The binder covers the edge of a β-strand on a bacterial acyl-CoA thioesterase, along with neighbouring loops and the start of a helix. It is a 65-residue minibinder that pairs its first strand with the target's strand and lays a helix alongside. All structures and changes in binding described here are computed, not measured.

Target sequence: MAPPGATLSQLEHRVGFYETDAMGVVHHSNYLRFFERARALWLREHDRPYSEYMEMGLHFAVTRSEVDHHDSARFDDLLQVTAWAEWVRGASLRIAYSVACGARPIASGATEHASISSENGRVRRIPAEARGRLQALASPS

Starting binder: MKKTLRVVQEIIPLGKGRLRIRLTFTEGDTRIETSNEYEPSEYTSKIRKRAERIADNAYYDWARR

Folding the sequences together gives this model.
């Protein structure tokens, strides 16, 4: 769960047929897609749309993902997906997530990202203004 | 009853656009680790390497319990 005072975003996602296997259970790979949607919303709501980073020639490439599966989700479940930043460093950051269906915890986790140049794929520092803003958003208030 | 299944994915650059993707599955005291290496041409396709099959089996076995 998000710490008290975290700057967070939440979205609702209805599980579609193509996200499930033959038994109607959400395939594990889709949780990273749910995380991505919540992370994109978090950036848009609190920072800037990810496309603006792309226009600057910068990408936050995933280097590590963690998913804790607490229960299965099924076709047509309505999921609440929450995202918040845990930390931001000079060229990396970590976003955390929780997924619930009503009161039922489904999954939680995190992704870590390296800041890289779109031009050559090398590690690039997060621009100072953006880094300062992102670090402030990662601090509970 | 059902314990949390923790899945950790690590994406490790190997140079020249190649990647190693390592998956670690943990449930209680049980730990399974597997990895595959990917060429740049494999990024945009559905990849069914052995590690991905092991990952599916571990998750599916957990989900059924």
């Amino acid at each position: 769960m998000a710490p008290p005072g975290a700057t967070l975003s939440q979205l609702e996602h209805r599980v579609g047929f193509y996200e499930t296997d033959a038994m109607g259970v959400v395939h594990h790979s889709n949780y990273l897609r749910f995380f991505e949607r919540a992370r994109a919303l978090w950036l848009r709501e609190h920072d800037r749309p990810y496309s603006e980073y792309m226009e600057m020639g910068l990408h936050f490439a995933v280097t590590r993902s963690e998913v804790d599966h607490h229960d299965s989700a099924r076709f047509d479940d309505l999921l609440q997906v929450t995202a918040w930043a845990e930390w931001v460093r000079g060229a990396s950051l970590r976003i955390a997530y929780s997924v619930a269906c009503g009161a039922r915890p489904i999954a939680s986790g995190a992704t870590e990202h390296a800041s890289i140049s779109s031009e050559n794929g090398r590690v690039r520092r997060i621009p100072a203004e953006a880094r300062g803003r992102l670090q402030a958003l990662a601090s509970p208030s | 009853m059902k314990k949390t299944l923790r899945v950790v994915q690590e994406i490790i650059p190997l140079g020249k656009g190649r990647l190693r993707i390592r998956l670690t599955f943990t449930e209680g005291d049980t730990r399974i680790e597997t990895s595959n290496e990917y060429e740049p041409s494999e990024y945009t396709s559905k990849i069914r390497k052995r590690a991905e099959r092991i990952a599916d089996n571990a998750y599916y076995d957990w989900a059924r319990r």

## Mutant 1: position 60

The binder receives asparagine in place of Tyr60, a helix residue that rests against target Asp21. The predicted verdict is an equivalent binder, and the starting design is kept. Asparagine only grazes Asp21, which suggests that the ring's contact contributes little.

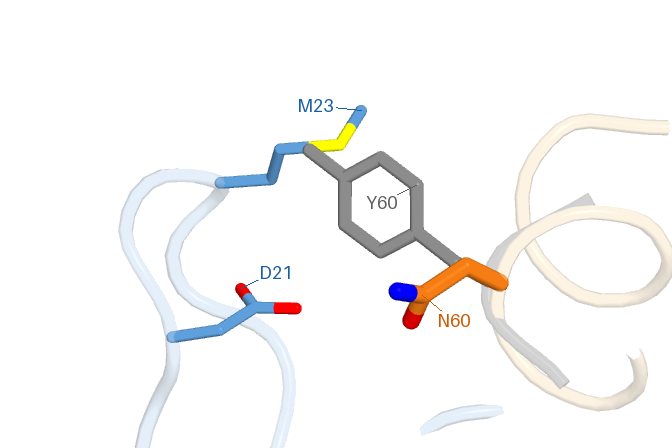
Asparagine in place of Tyr60 near target Asp21 and Met23, with the old side chain gray, the new one orange and target residues blue. In every panel, a dashed line is a polar contact in that particular model; the discussion ignores those that don't recur across predictions.

## Mutant 2: positions 4, 7 and 55

This mutant has arginine in place of Thr4, histidine in place of Val7 and phenylalanine in place of Ala55. Thr4, in a loop, contacts target Asp68 and hydrogen-bonds to His70. Val7 pairs with the backbone of target Val67, and Ala55 brushes target His28.

The combination seems binding-neutral in the prediction and is not kept. Arg4 loses the hydrogen bond, His7 preserves the pairing, and Phe55 finds no lasting partner. Small gains elsewhere, including a salt bridge from binder Lys2 to target Asp71, may offset the losses.

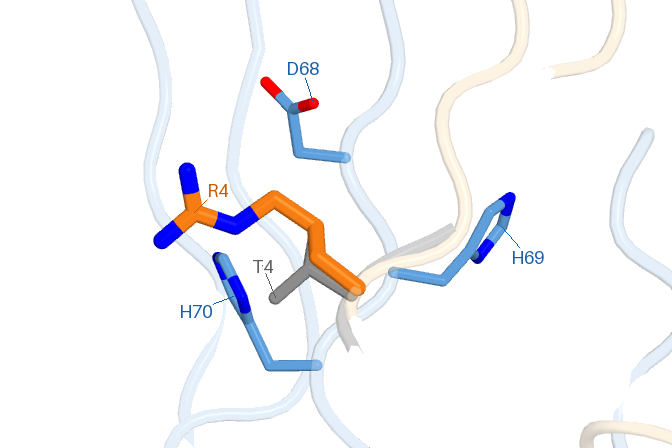
Arginine in place of Thr4, with target Asp68, His69 and His70.

## Mutant 3: positions 7, 56 and 64

The replacements are threonine in place of Val7, lysine in place of Asp56 and glutamine in place of the binder's Arg64. Val7 pairs with target Val67, Asp56 hydrogen-bonds to target His27 and His28 from the helix, and the binder's Arg64 has no steady partner.

The set is predicted to destabilize binding and is dropped. Thr7 adds a hydrogen bond to the Val67 backbone and Gln64 reaches target Met23, but Lys56 merely leans on His28. Losing the aspartate's hydrogen bonds is a plausible cause, though it is not tested alone.

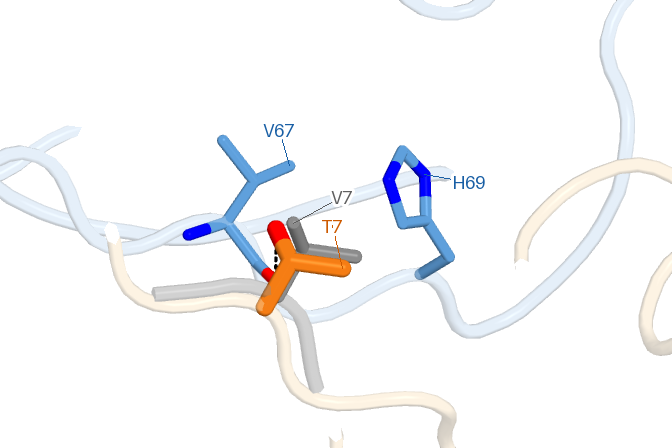
Threonine in place of Val7, with target Val67 and His69.

## Mutant 4: position 6

The binder's strand takes aspartate in place of Arg6, which forms salt bridges with target Glu66 and Asp68 while lying near target Arg64. Predicted affinity falls sharply, and the starting design stands. The salt bridges vanish, and Asp6 sets its negative charge beside Asp68. Attraction to this acidic patch has probably turned into repulsion.

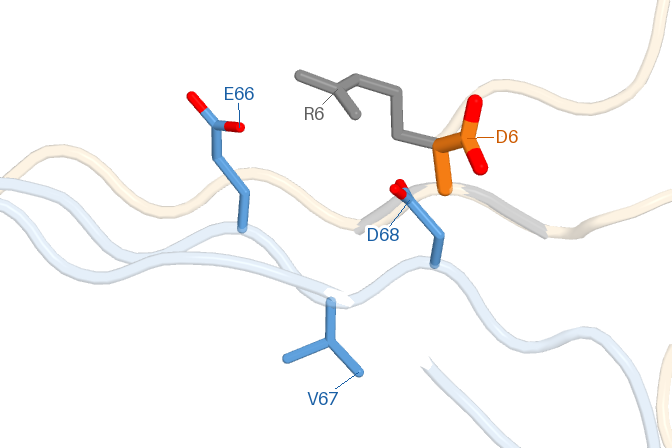
Aspartate in place of Arg6, with target Glu66, Val67 and Asp68.

## Mutant 5: positions 7, 9 and 61

Here the binder has isoleucine in place of Val7, phenylalanine in place of Gln9 and alanine in place of Asp61. Val7 and Gln9 pair with the backbones of target Val67 and Ser65, respectively, while Asp61 makes no steady contact.

The predicted verdict is an improved binder, which becomes the best design so far. The pairing persists, and the longer Ile7 now lies against target His69. Phe9 and Ala61 add no contacts. Extra nonpolar packing at position 7 may help, but the three replacements cannot be separated.

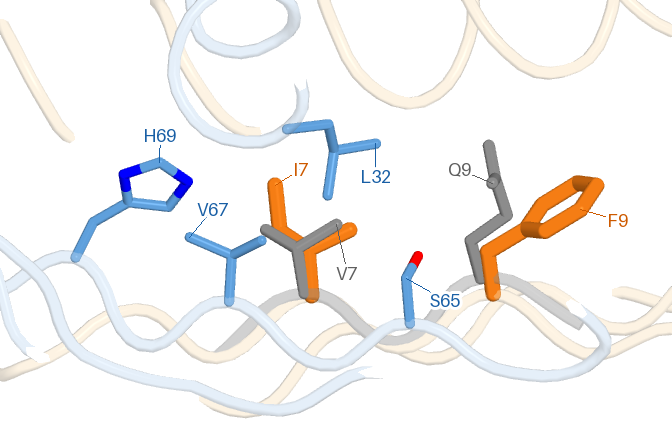
Isoleucine in place of Val7 and phenylalanine in place of Gln9, with target Leu32, Ser65, Val67 and His69.

## Mutant 6: positions 6, 7 and 63

This mutant carries lysine in place of Arg6, leucine in place of Ile7 and lysine in place of Ala63. Arg6 bridges target Glu66 and Asp68, Ile7 meets target Val67 and His69, and Ala63 skims target Met23 and Ser72.

The changes seem to hurt predicted binding and are discarded. Leu7 keeps isoleucine's contacts, and Lys63 gains a salt bridge with target Asp21, but Lys6 bridges only to Glu66. Arginine's broad guanidinium group may span the two acids better than lysine's amine can.

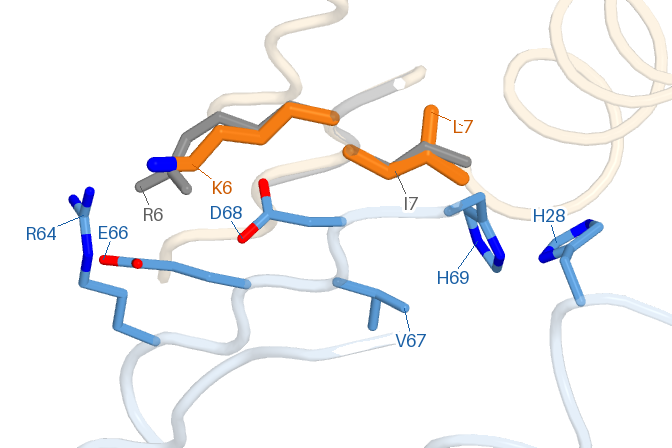
Lysine in place of Arg6 and leucine in place of Ile7, with target His28, Glu66, Asp68 and His69.

## Mutant 7: position 60

The replacement is glutamate in place of Tyr60, which in the best design so far hydrogen-bonds to target Asp21 and lies against it and His27. It is predicted to be neutral for binding and is not adopted. Glu60 only brushes His27, and binder Asp56 trades its bonds to the target histidines for one to the Ser29 backbone. Position 60 again appears tolerant.

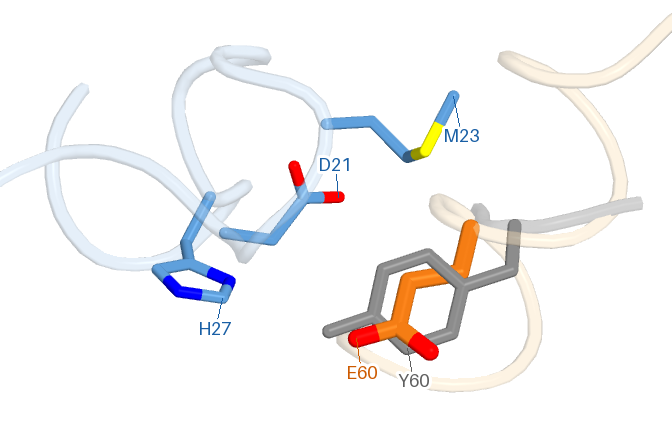
Glutamate in place of Tyr60, with target Asp21, Met23 and His27.

## Mutant 8: positions 9, 10 and 59

The binder takes lysine in place of Phe9, methionine in place of Glu10 and isoleucine in place of Tyr59. Phe9 pairs with target Ser65, and Glu10 forms a salt bridge with target Arg64. Tyr59, on the helix, hydrogen-bonds to the backbone of target Val26 and sits against His27, His28 and His69.

Predicted affinity drops steeply, so the mutant is set aside. Lys9 keeps the pairing, but Met10 touches Arg64 without a complementary charge, and Ile59 gives up Val26 and His27. Either loss could contribute.

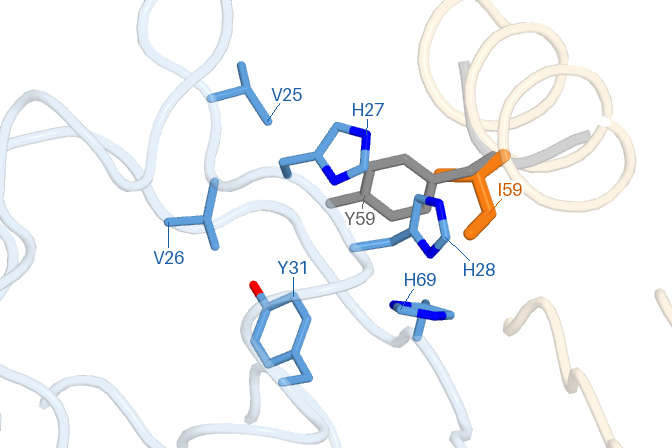
Isoleucine in place of Tyr59, with target Val26, His27, His28 and His69.

## Mutant 9: positions 6, 8 and 60

The replacements are leucine in place of Arg6, tyrosine in place of Val8 and lysine in place of Tyr60. Arg6 bridges target Glu66 and Asp68, Val8 rests on target Arg64 and Glu66, and Tyr60 contacts target Asp21 and His27.

The predicted verdict is a severely impaired binder, which is not kept. Leu6 touches Asp68 but cannot form salt bridges, Tyr8 loses Arg64, and Lys60 hardly reaches Asp21. Given mutant 4, removal of Arg6 is the likeliest cause.

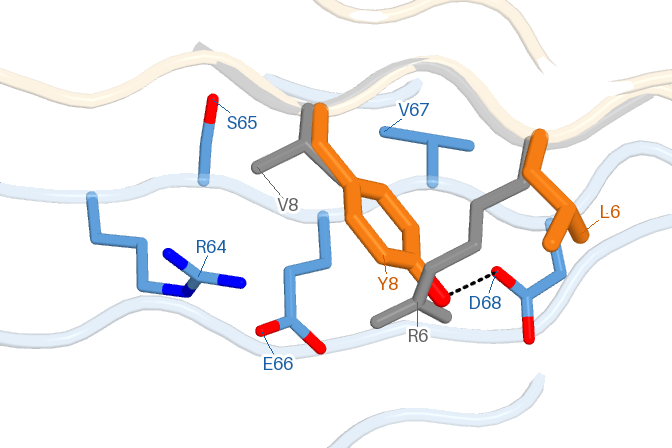
Leucine in place of Arg6 and tyrosine in place of Val8, with target Arg64, Glu66 and Asp68.

## Mutant 10: positions 2, 9 and 59

This mutant has arginine in place of Lys2, arginine in place of Phe9 and leucine in place of Tyr59. Lys2 lies loosely by target His70, Asp71 and Ser72, and Phe9 pairs with target Ser65. Tyr59 reaches target Val26, His27, His28 and His69.

Predicted binding seems unchanged, and the mutant is not adopted. Arg2 forms a salt bridge with Asp71, Arg9 keeps the pairing, and Leu59 sheds the same contacts as Ile59 did. That points toward Glu10 as the costly loss in mutant 8, although Arg2 could be compensating here.

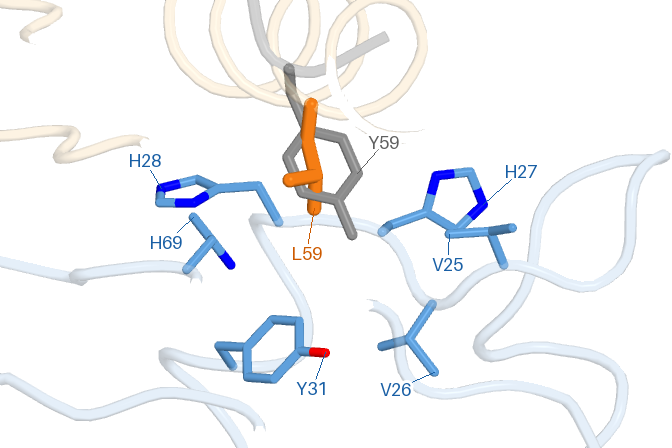
Leucine in place of Tyr59, with target Val26, His27, His28 and His69.

## Mutant 11: position 59

The sole replacement is histidine in place of Tyr59, whose contacts are with target Val26, His27, His28 and His69. It is predicted to stabilize binding and gives the new best design so far.

His59 stays against His28 and His69 and hydrogen-bonds to the latter. Binder Ile7 now reaches His28, and binder Asp56 shifts its hydrogen bonds to the backbone of target His28 and Ser29. A compact polar ring may suit this histidine-lined site better than bulky tyrosine or an aliphatic chain.

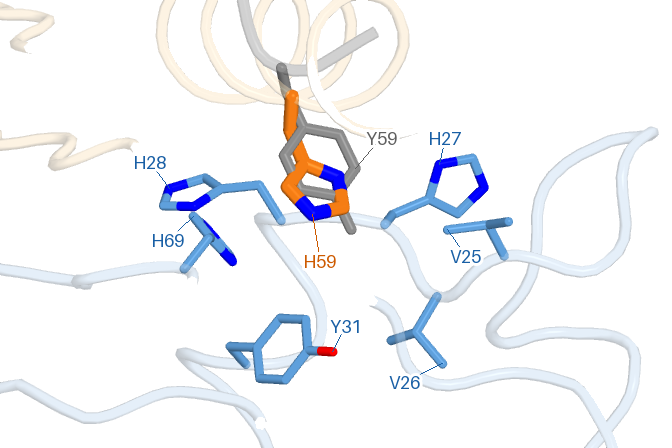
Histidine in place of Tyr59, with target Val26, His27, His28 and His69.

## Mutant 12: positions 2, 5 and 55

The binder receives valine in place of Lys2, arginine in place of Leu5 and proline in place of Ala55. Lys2 grazes target Ser72, Leu5 pairs with the backbone of target His69, and Ala55 now rests on target His28.

Predicted affinity decreases greatly, and the mutant is dropped. Val2 brushes target His70, and Arg5 keeps the pairing and lies against His69. Pro55 leaves His28, while binder Asp56 loses its bonds to the target backbone. Proline lacks an amide hydrogen and may distort the helix, though its effect is not isolated.

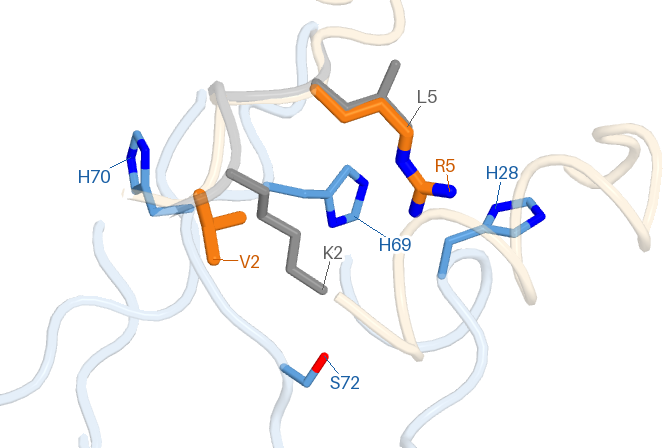
Arginine in place of Leu5 and valine in place of Lys2, with target His28, His69, His70 and Ser72.

## Mutant 13: position 9

The strand takes glutamate in place of Phe9, which pairs through its backbone with target Ser65. The predicted verdict is an impaired binder, so phenylalanine stays. Glu9 makes the same pairing, and the contacts do not explain the decline.

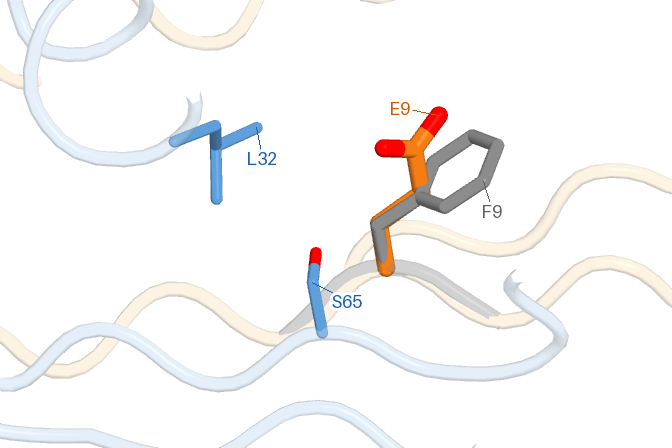
Glutamate in place of Phe9, with target Leu32 and Ser65.

## Mutant 14: positions 47, 55 and 64

The binder's helix has valine in place of Ile47, methionine in place of Ala55 and histidine in place of Arg64. Of the old residues, only Ala55 has a steady partner, target His28.

The combination seems to help predicted binding and becomes the best design so far. Val47 stays clear of the target, and Met55 rests on His28. His64 hydrogen-bonds to target Asp21 and settles against Met23 and Val25, while binder His59 loses its hydrogen bond to target His69. The new loop contacts or the larger methionine could help, but neither is tested alone.

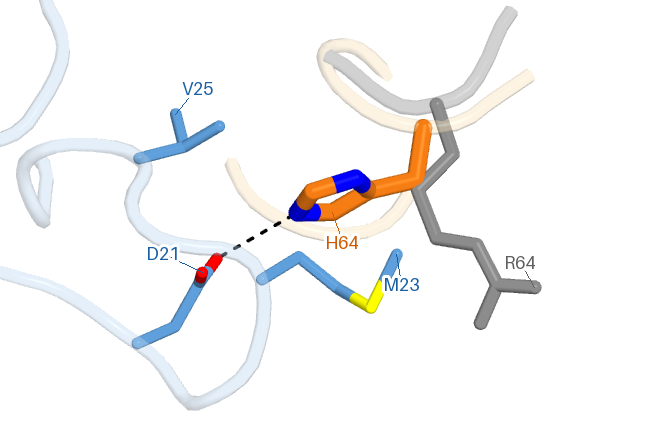
Histidine in place of binder Arg64, with target Asp21, Met23 and Val25.

## Mutant 15: positions 7, 8 and 11

The strand carries glutamine in place of Ile7, leucine in place of Val8 and alanine in place of Ile11. Ile7 pairs with target Val67 and lies against His28 and His69, Val8 rests on target Arg64 and Glu66, and Ile11 pairs with target Thr63.

The set is predicted to be strongly destabilizing for binding and is discarded. The pairing survives, Leu8 keeps valine's contacts, and Gln7 hydrogen-bonds to His28 and His69, but binder Asp56 loses target Ser29. The new bonds may not repay the burial of a polar group. Removing three β-branched residues may also weaken the strand.

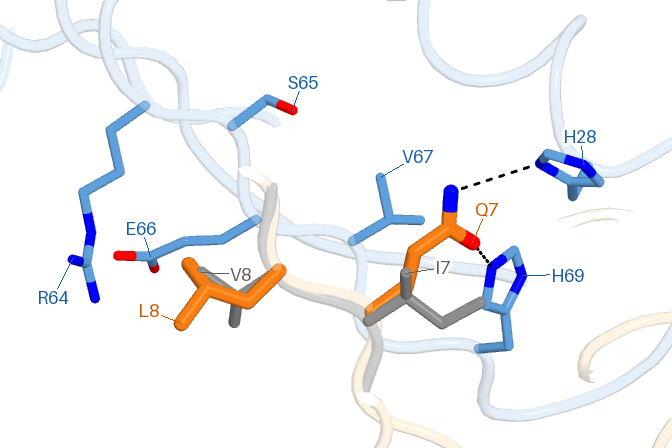
Glutamine in place of Ile7 and leucine in place of Val8, with target His28, Arg64, Glu66, Val67 and His69.

## Mutant 16: position 56

The replacement is glutamate in place of Asp56, which hydrogen-bonds to target Ser29 and to the backbone of His28 and Ser29. Predicted affinity is maintained, and aspartate is retained. Glu56 makes the same bonds and also leans on target His27 and His28, so the site appears to accept either length.

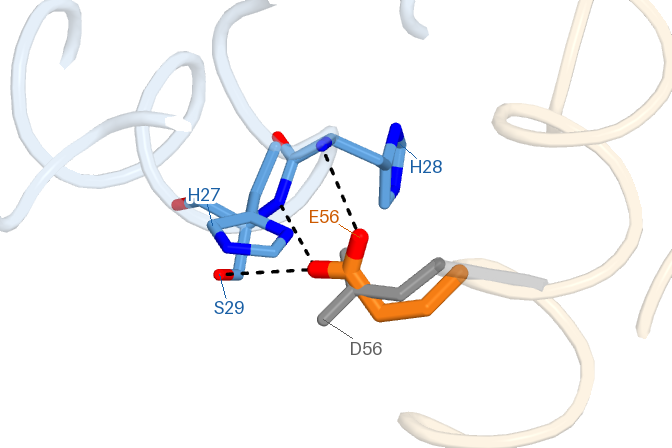
Glutamate in place of Asp56, with target His27, His28 and Ser29.

## Mutant 17: positions 32, 56 and 64

This mutant has lysine in place of Ile32, asparagine in place of Asp56 and arginine in place of His64. Ile32 has no steady target contact, Asp56 bonds to target His28 and Ser29, and His64 meets target Asp21, Met23 and Val25.

The predicted verdict is an equivalent binder, and the mutant is not adopted. Lys32 stays off the interface. Asn56 preserves aspartate's bonds, suggesting that accepting hydrogen bonds matters more here than charge. Binder Arg64 loses the loop contacts, so either they are modest or new bonds, from binder Glu52 to target Ser29 and binder His59 to target His69, compensate.

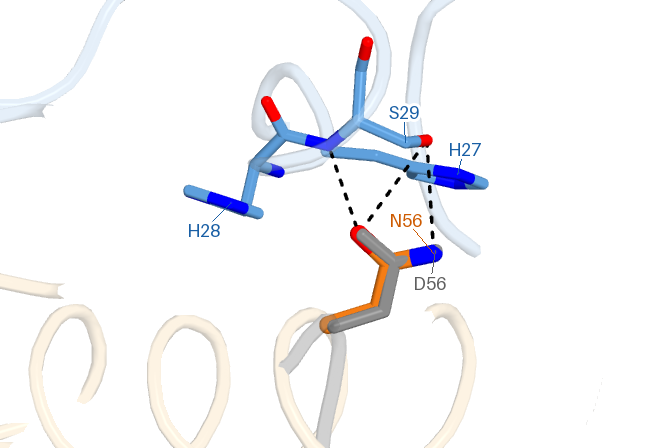
Asparagine in place of Asp56, with target His27, His28 and Ser29.

## The resulting design

The best design overall is mutant 14, which accumulates Ile7, Phe9, Val47, Met55, His59, Ala61 and His64. It is predicted to bind far better than the starting design, with a confidently modelled interface.

Final binder: MKKTLRIVFEIIPLGKGRLRIRLTFTEGDTRIETSNEYEPSEYTSKVRKRAERIMDNAHYAWAHR

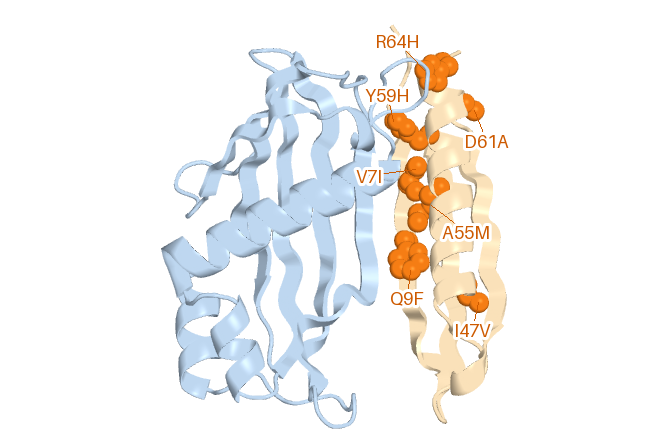
The final complex, with the target pale blue, the binder pale orange and side chains that differ from the start as orange spheres.

## What this target asks of a binder

The predictions favor a strand whose residues 5, 7, 9 and 11 pair with the backbone of target His69, Val67, Ser65 and Thr63. Its charges should complement the target's: arginine at position 6 for Glu66 and Asp68 and, less certainly, glutamate at position 10 for Arg64. Isoleucine at position 7 appears to suit the space by target His28 and His69.

On the helix, the predictions favor histidine at position 59 and a hydrogen-bond acceptor at position 56 (aspartate, glutamate or asparagine) facing target His28 and Ser29. Met55 and His64 are favored only as part of a group. Trp62 rests on target His69, His70 and Asp71 but is untested, and position 60 tolerates substitution.

The clearest things to avoid are aspartate at position 6 and glutamate at position 9, each of which lowers predicted binding on its own. Other losses of Arg6, removal of Glu10, lysine at position 56, proline at position 55 and trading away the strand's β-branched residues are suspect, though each appears only alongside other replacements.